Interviewer: The target is a response regulatory domain-containing protein from Actinomycetota: MATILLAGVDVFFRGKLEGLLPGHHLITADNIDPPDLVICDVSRIEPEEVADAYPDVPILGFTNHTDTAGLRRAHTAGFDQVIAKSAIDDRAKELVDQLLASVD

The starting binder is a nanobody: QVQLVESGGGMVQPGGSLRLSCAASGFTFSEAVMSWVRRAPGKGPEWVSTIKRNEKLKNYADSVKGRFTISRDNAKNTLYLQMNSLKPEDTALYYCAAYDFRTGQYHWGQGTQVTVSS

Backbone model:
Amino acid sequence: MATILLAGVDVFFRGKLEGLLPGHHLITADNIDPPDLVICDVSRIEPEEVADAYPDVPILGFTNHTDTAGLRRAHTAGFDQVIAKSAIDDRAKELVDQLLASVD
Amino acid sequence: QVQLVESGGGMVQPGGSLRLSCAASGFTFSEAVMSWVRRAPGKGPEWVSTIKRNEKLKNYADSVKGRFTISRDNAKNTLYLQMNSLKPEDTALYYCAAYDFRTGQYHWGQGTQVTVSS
């Protein structure tokens, strides 16, 4: 069980992620303790803002469409993975598990 | 004065190996997010790999996963890319990139050429 911060994620995608990640605690607000992982909607928040706030935390980003410049920008700012919104159902749980394992 | 200087490129046959280096100066290397980005002939820039200040946080594009290894030596201010099992599609100009979250600035090198052909 991990604490996962949702950054820039709207209520629609929050509901989807809650269904996909039932073994984890999803939060939308910062607290004193850093989260174990951040999930970020890159189309709603600048990737540097999230990466700067959580430099030692793995970050999974998603966006509306394949945007190679945006994907590259997010990665070079410190996002660990970036996927299309259409891939969330198929890949989100797998990627979350992989990212959480990489810091253990 | 910030500098990123790539080296270690060259010509190699398919299946061969190369090790790229990026010597950094003029910023706090140990705090930066370091990346390799490549530009193949006729194509746009493609992200290859990133390593964060926590060296365990590193990741790779699907096209290079399992063949390339990114690492950093903070004592020498140097970023590395070990490239194994090279393929013709790996032919590109390889750029070193740094993101310094303390200043919000990106820095780029001039690139080093890697050519994989028979």
């Amino acid at each position: 069980m991990a604490t996962i911060l949702l950054a820039g994620v709207d209520v629609f995608f929050r509901g989807k992620l809650e269904g996909l990640l039932p073994g984890h605690h999803l939060i939308t607000a910062d607290n004193i303790d850093p989260p174990d992982l951040v999930i970020c909607d890159v189309s709603r928040i600048e990737p540097e803002e999230v990466a700067d706030a959580y430099p030692d935390v793995p970050i999974l980003g998603f966006t509306n469409h394949t945007d190679t410049a945006g994907l590259r920008r997010a990665h070079t700012a410190g996002f660990d993975q970036v996927i299309a919104k259409s891939a969330i159902d198929d890949r989100a749980k797998e990627l979350v598990d992989q990212l959480l394992a990489s810091v253990d | 004065q910030v500098q990123l200087v790539e080296s270690g490129g060259g010509m190699v046959q398919p299946g061969g190996s190369l090790r790229l280096s990026c010597a950094a100066s003029g910023f706090t290397f140990s705090e930066a997010v370091m990346s390799w980005v490549r530009r193949a002939p006729g194509k746009g820039p493609e992200w290859v790999s990133t390593i964060k200040r926590n060296e365990k946080l590193k990741n790779y594009a699907d096209s290079v996963k399992g063949r390339f290894t990114i690492s950093r030596d903070n004592a020498k201010n140097t970023l590395y890319l070990q490239m194994n099992s090279l393929k013709p599609e790996d032919t590109a100009l390889y750029y070193c990139a740094a993101y310094d979250f303390r200043t919000g600035q990106y820095h780029w090198g001039q690139g080093t050429q890697v050519t994989v052909s028979s």

Where do they meet?

Designer: The nanobody's three CDR loops and part of its framework cover target helix residues E48, D52, R72 and H75 to A77, plus loops around D56 and D80. Much of this site is acidic. Numbering is sequential along each chain, with no antibody scheme. All structures and binding changes here are computed, not measured.

Interviewer: In CDR3, binder Y106 hydrogen-bonds to target E48 and rests against E48 and T76. Does Y to F at position 106 make a stronger binder than the starting template?

Designer: No, it is predicted to be far weaker. The ring touches target E48, T76 and now A77, but the hydrogen bond goes, and binder V33 and K52 lose contacts too. The hydroxyl probably helps seat the nanobody.

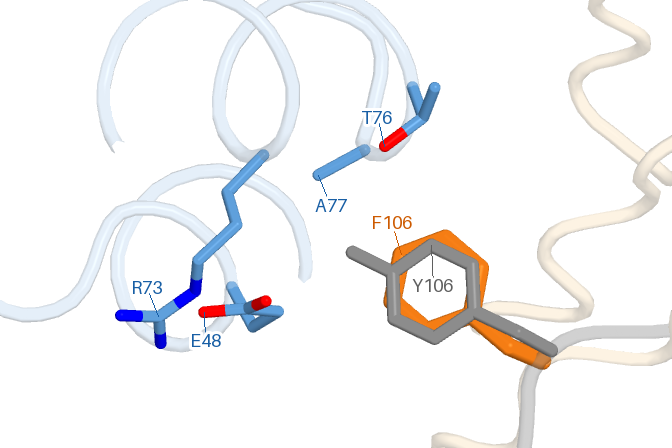
Y to F at position 106, with the old side chain gray, the new one orange, and target E48, R73, T76 and A77 blue. Only one of the repeated predictions is pictured each time, with dashes for its possible hydrogen bonds; some don't hold up in repeat predictions, and the text doesn't count them.

Interviewer: Binder N54, in CDR2, has no steady target contact. Does N to G at position 54 help or hurt?

Designer: It hurts predicted binding. Glycine makes no steady contact either, and binder P45 loses its backbone hydrogen bond to target R72. Local contacts don't explain this, though glycine may loosen the loop.

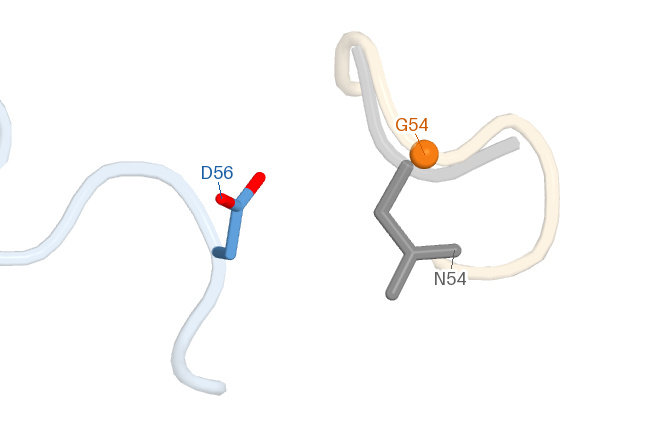
N to G at position 54, with target D56.

Interviewer: Next door, binder R53 lies against target P55 and forms a salt bridge with D56. Does R to V at position 53 bring stronger binding than the template's?

Designer: No, modelled binding weakens. Valine has no lasting target contact, and although binder S35 now meets target T76, other contacts slip. Losing the charge pair is the likely cost.

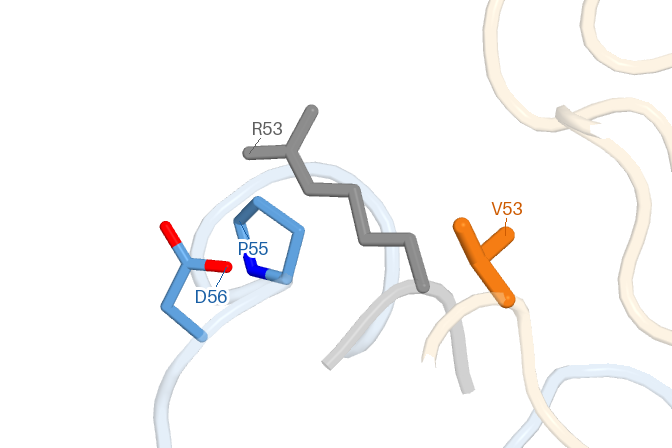
R to V at position 53, with target P55 and D56.

Interviewer: In CDR3, binder Y99 sits against target E48, D52 and A77 and hydrogen-bonds to D52. Is binding gained or reduced with Y to E at position 99?

Designer: Greatly reduced, in the prediction, and no reliable bound arrangement emerges. The target's acidic side chains plausibly repel glutamate, which also lacks the ring.

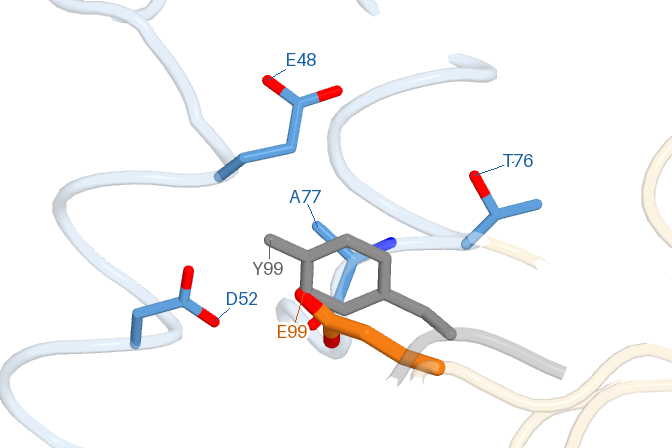
Y to E at position 99, with target E48, D52, T76 and A77.

Interviewer: Binder K52, in CDR2, hydrogen-bonds to the target backbone at V57 and G78, touches G78 and forms a salt bridge with D80. I'm worried K to R at position 52 might wreck binding. Should I be?

Designer: No, it is expected to enhance binding, and this design becomes the template. Arginine keeps those contacts and adds hydrogen bonds to the target backbone at Y54 and P55. Its broad guanidinium group probably reaches more carbonyls than lysine's amine can.

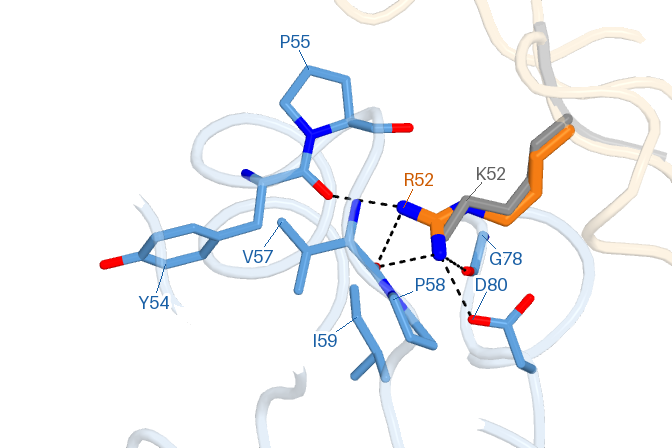
K to R at position 52, with target Y54, P55, V57, P58, I59, G78 and D80.

Interviewer: Also in CDR2, binder N59 touches target D80 and hydrogen-bonds to its backbone and to Q81. With N to R at position 59, is the design a stronger binder than the template?

Designer: No, it is computed to be much weaker. Arginine keeps the target D80 contacts but loses Q81 and forms no salt bridge, while binder L57 gains contact with target D56. Arginine may be too bulky here.

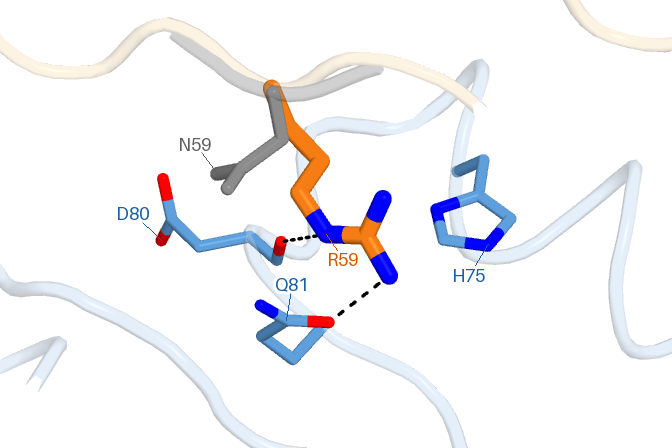
N to R at position 59, with target H75, D80 and Q81.

Interviewer: Back to binder Y99, against target E48, D52 and A77. Does Y to K at position 99 help or hurt?

Designer: It is predicted to hurt. Lysine touches target E48 and forms a salt bridge with D52, but loses A77. Complementary charge apparently cannot make up for the ring's packing.

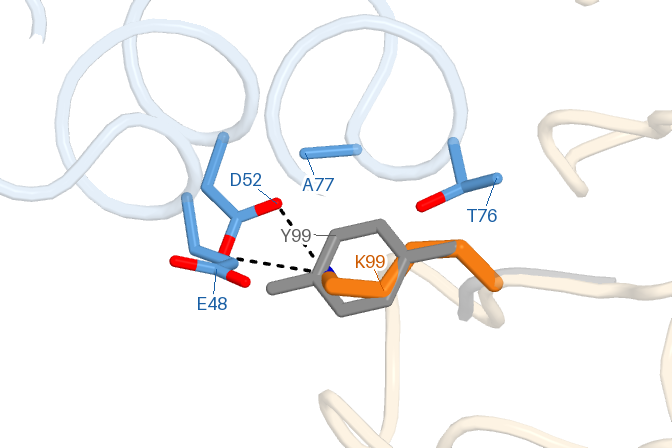
Y to K at position 99, with target E48, D52, T76 and A77.

Interviewer: Y to Q at position 99 swaps that tyrosine, with its bond to target D52, for a neutral amide. Does stronger binding result?

Designer: No, predicted binding weakens sharply, and the nanobody cannot be placed with confidence. Hydrogen-bonding ability alone seems insufficient.

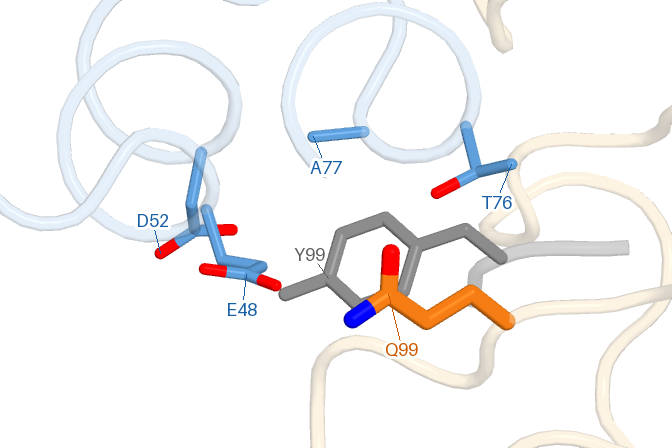
Y to Q at position 99, with target E48, D52, T76 and A77.

Interviewer: Y to F at position 99 keeps the ring and removes the hydroxyl available to target D52. Is binding gained or reduced?

Designer: Heavily reduced, as modelled. Phenylalanine touches only target E48. Binder F101 loses target P55, though binder L57 picks up target D56. The hydroxyl probably anchors the ring where it packs well.

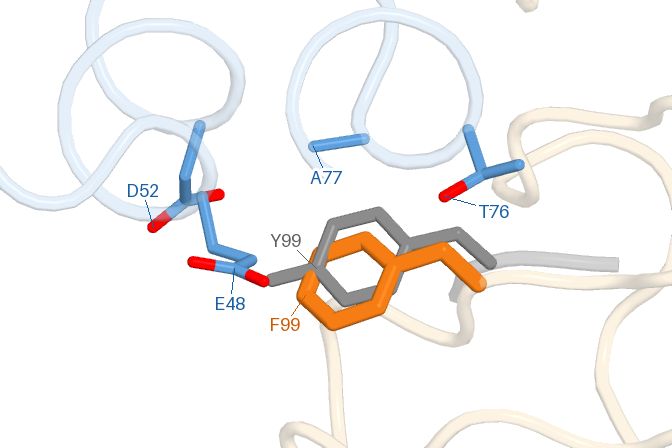
Y to F at position 99, with target E48, D52, T76 and A77.

Interviewer: In CDR1, binder V33 nestles against target A77 and G78. Should I worry that V to L at position 33 might wreck binding?

Designer: Yes, binding is predicted to worsen greatly, with no dependable placement on the target. So close to the target's backbone, there may be no room for a longer side chain.

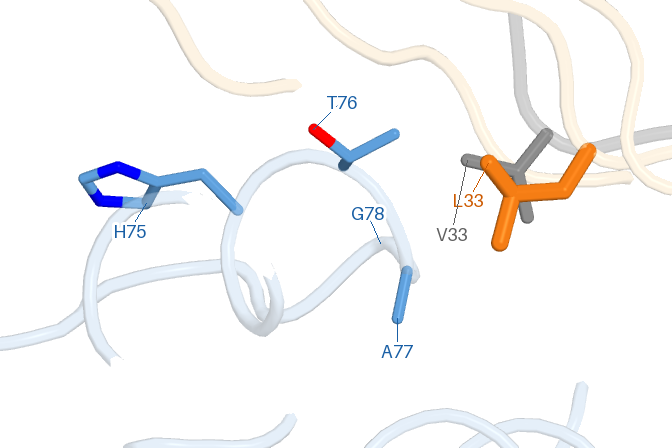
V to L at position 33, with target H75, T76, A77 and G78.

Interviewer: Binder F101, in CDR3, leans on target D52 and P55. Does F to H at position 101 give a stronger binder than the template?

Designer: Yes, stronger by prediction, so it joins R52 in the template. Histidine gives up target P55, touches A51 and D52, and hydrogen-bonds to D52. A polar ring likely suits that carboxylate better than a purely hydrophobic one.

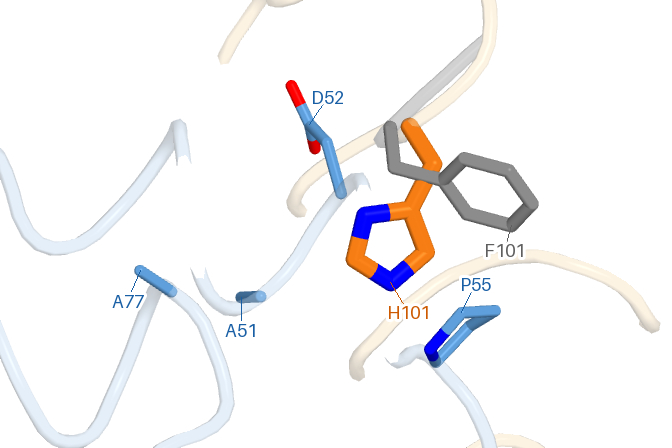
F to H at position 101, with target A51, D52, P55 and A77.

Interviewer: In this template, binder V33 touches target A77 and G78, and binder N59 bonds to the backbone of target D80. Together, do V to T at position 33 and N to S at position 59 help or hurt?

Designer: They help predicted binding, and both enter the template. Threonine keeps valine's contacts, serine rests against target D80 without the hydrogen bond, and binder N54 gains a bond to the backbone of target D56. Compact side chains may let the loops settle, but neither edit can be credited alone.

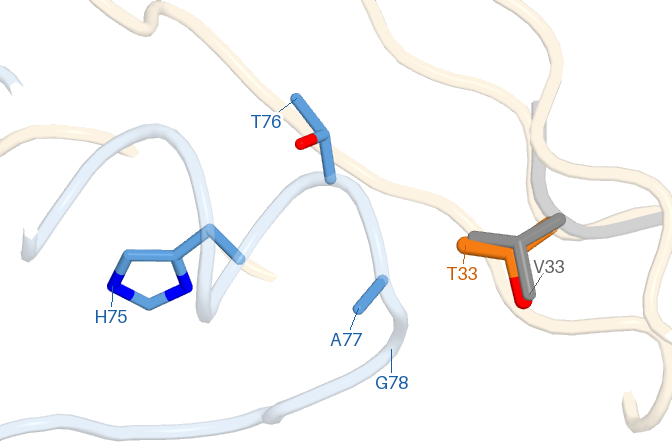
V to T at position 33, with target H75, T76, A77 and G78.

Interviewer: Binder S35, in CDR1, only grazes target H75 and T76. Does S to N at position 35 bring stronger binding?

Designer: No, computed binding weakens. Asparagine meets target T76 and bonds to its backbone, and CDR2 gains contacts. However, binder V37 and W47 come away from target R72, and binder R52 loses its bond to target P55. The larger residue may shift the nanobody, costing more than it adds.

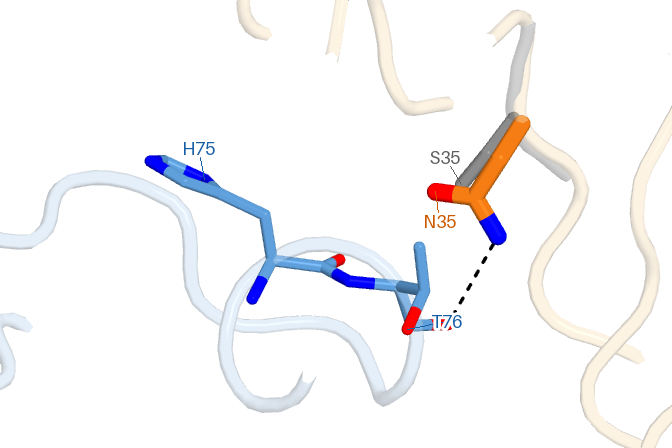
S to N at position 35, with target H75 and T76.

Interviewer: Binder R52 grips the target's backbone and D80, while binder R53 meets target P55 and D56. Is binding gained or reduced with R to E at position 52 plus R to H at position 53?

Designer: The prediction is a steep reduction, with no convincing bound structure. Removing positive charges and adding a negative one beside the target's aspartates is the likely cause, though the two edits' effects cannot be separated.

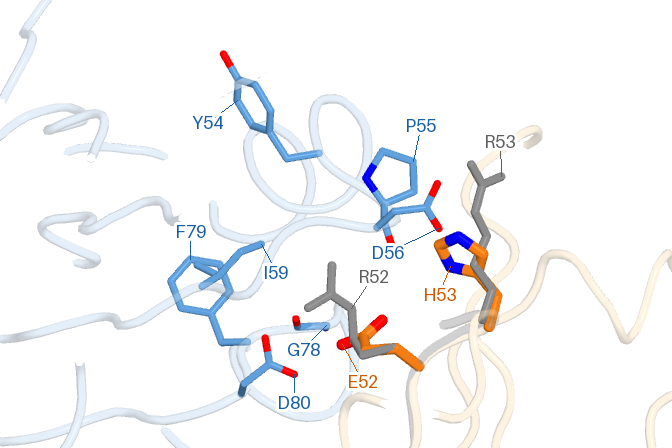
R to E at position 52 and R to H at position 53, laid onto the earlier design's pose, with target Y54, P55, D56, I59, G78, F79 and D80.

Interviewer: In CDR2, binder N54 bonds to the backbone of target D56, and binder K56 brushes target S102, V103 and D104. I'm worried about N to W at position 54 with K to T at position 56. Should I be?

Designer: Yes, binding is expected to be far worse. Tryptophan touches and hydrogen-bonds to target D56, while threonine just skims S102. Binder V37, L57 and H101 lose packing against target R72, P58 and D52, respectively. Added bulk, lost charge or both could be responsible.

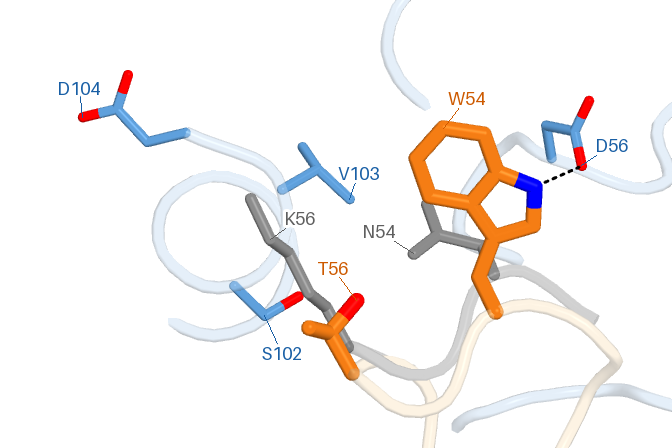
N to W at position 54 and K to T at position 56, with target D56, S102, V103 and D104.

Interviewer: Binder Y99 still spans target E48, D52 and A77. With Y to I at position 99, is the design a stronger binder than the template?

Designer: No, far weaker in the prediction. Isoleucine reaches only target E48, and binder T33, V37 and N54 also lose contacts. It probably lacks both the reach and the polar tip this spot needs.

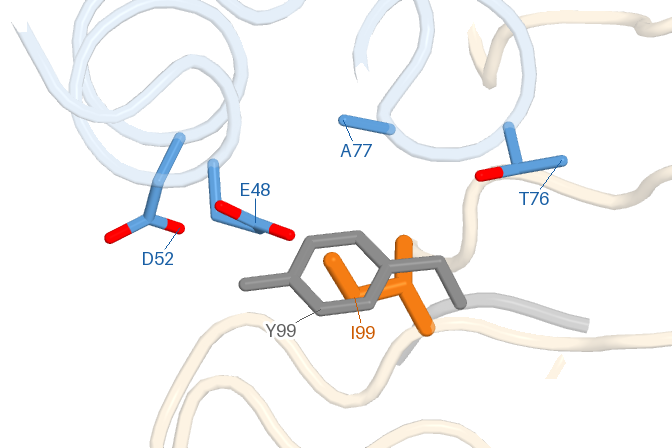
Y to I at position 99, with target E48, D52, T76 and A77.

Interviewer: Which design is best overall?

Designer: The one carrying V to T at position 33, K to R at position 52, N to S at position 59 and F to H at position 101. Its interface is confidently modelled, and it is predicted to bind far better than the start. Its sequence is: QVQLVESGGGMVQPGGSLRLSCAASGFTFSEATMSWVRRAPGKGPEWVSTIRRNEKLKSYADSVKGRFTISRDNAKNTLYLQMNSLKPEDTALYYCAAYDHRTGQYHWGQGTQVTVSS

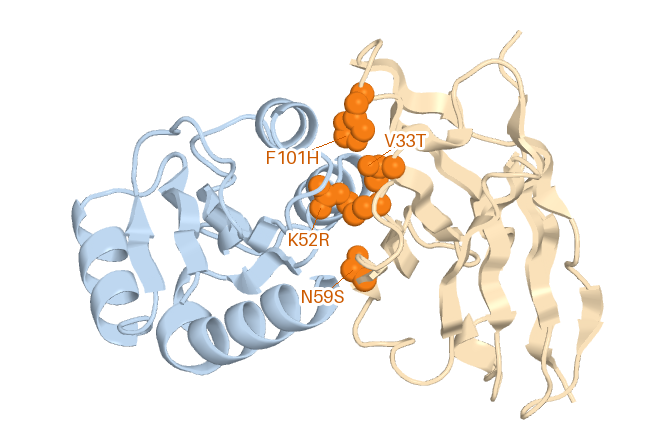
The whole final complex, with the target pale blue, the binder pale orange and side chains that differ from the start as orange spheres.

Interviewer: So what does this target want from a binder?

Designer: The predictions favor hydrogen-bonding rings in CDR3: binder Y99 and H101 facing target D52, and binder Y106 facing target E48. In CDR2 they favor arginines, with binder R52 engaging the target's loop backbone and D80, and binder R53 pairing with target D56. Around these, binder V37, P45 and W47 cradle target R72, binder T50 bonds to the backbone of target H75, and compact residues suit binder positions 33 and 59.

They disfavor removing either tyrosine's hydroxyl, any of the tried replacements for Y99, stripping positive charge from CDR2, glycine at binder position 54, and extra bulk at binder positions 33, 35 and 59. A new contact appears worth little if it unseats existing ones.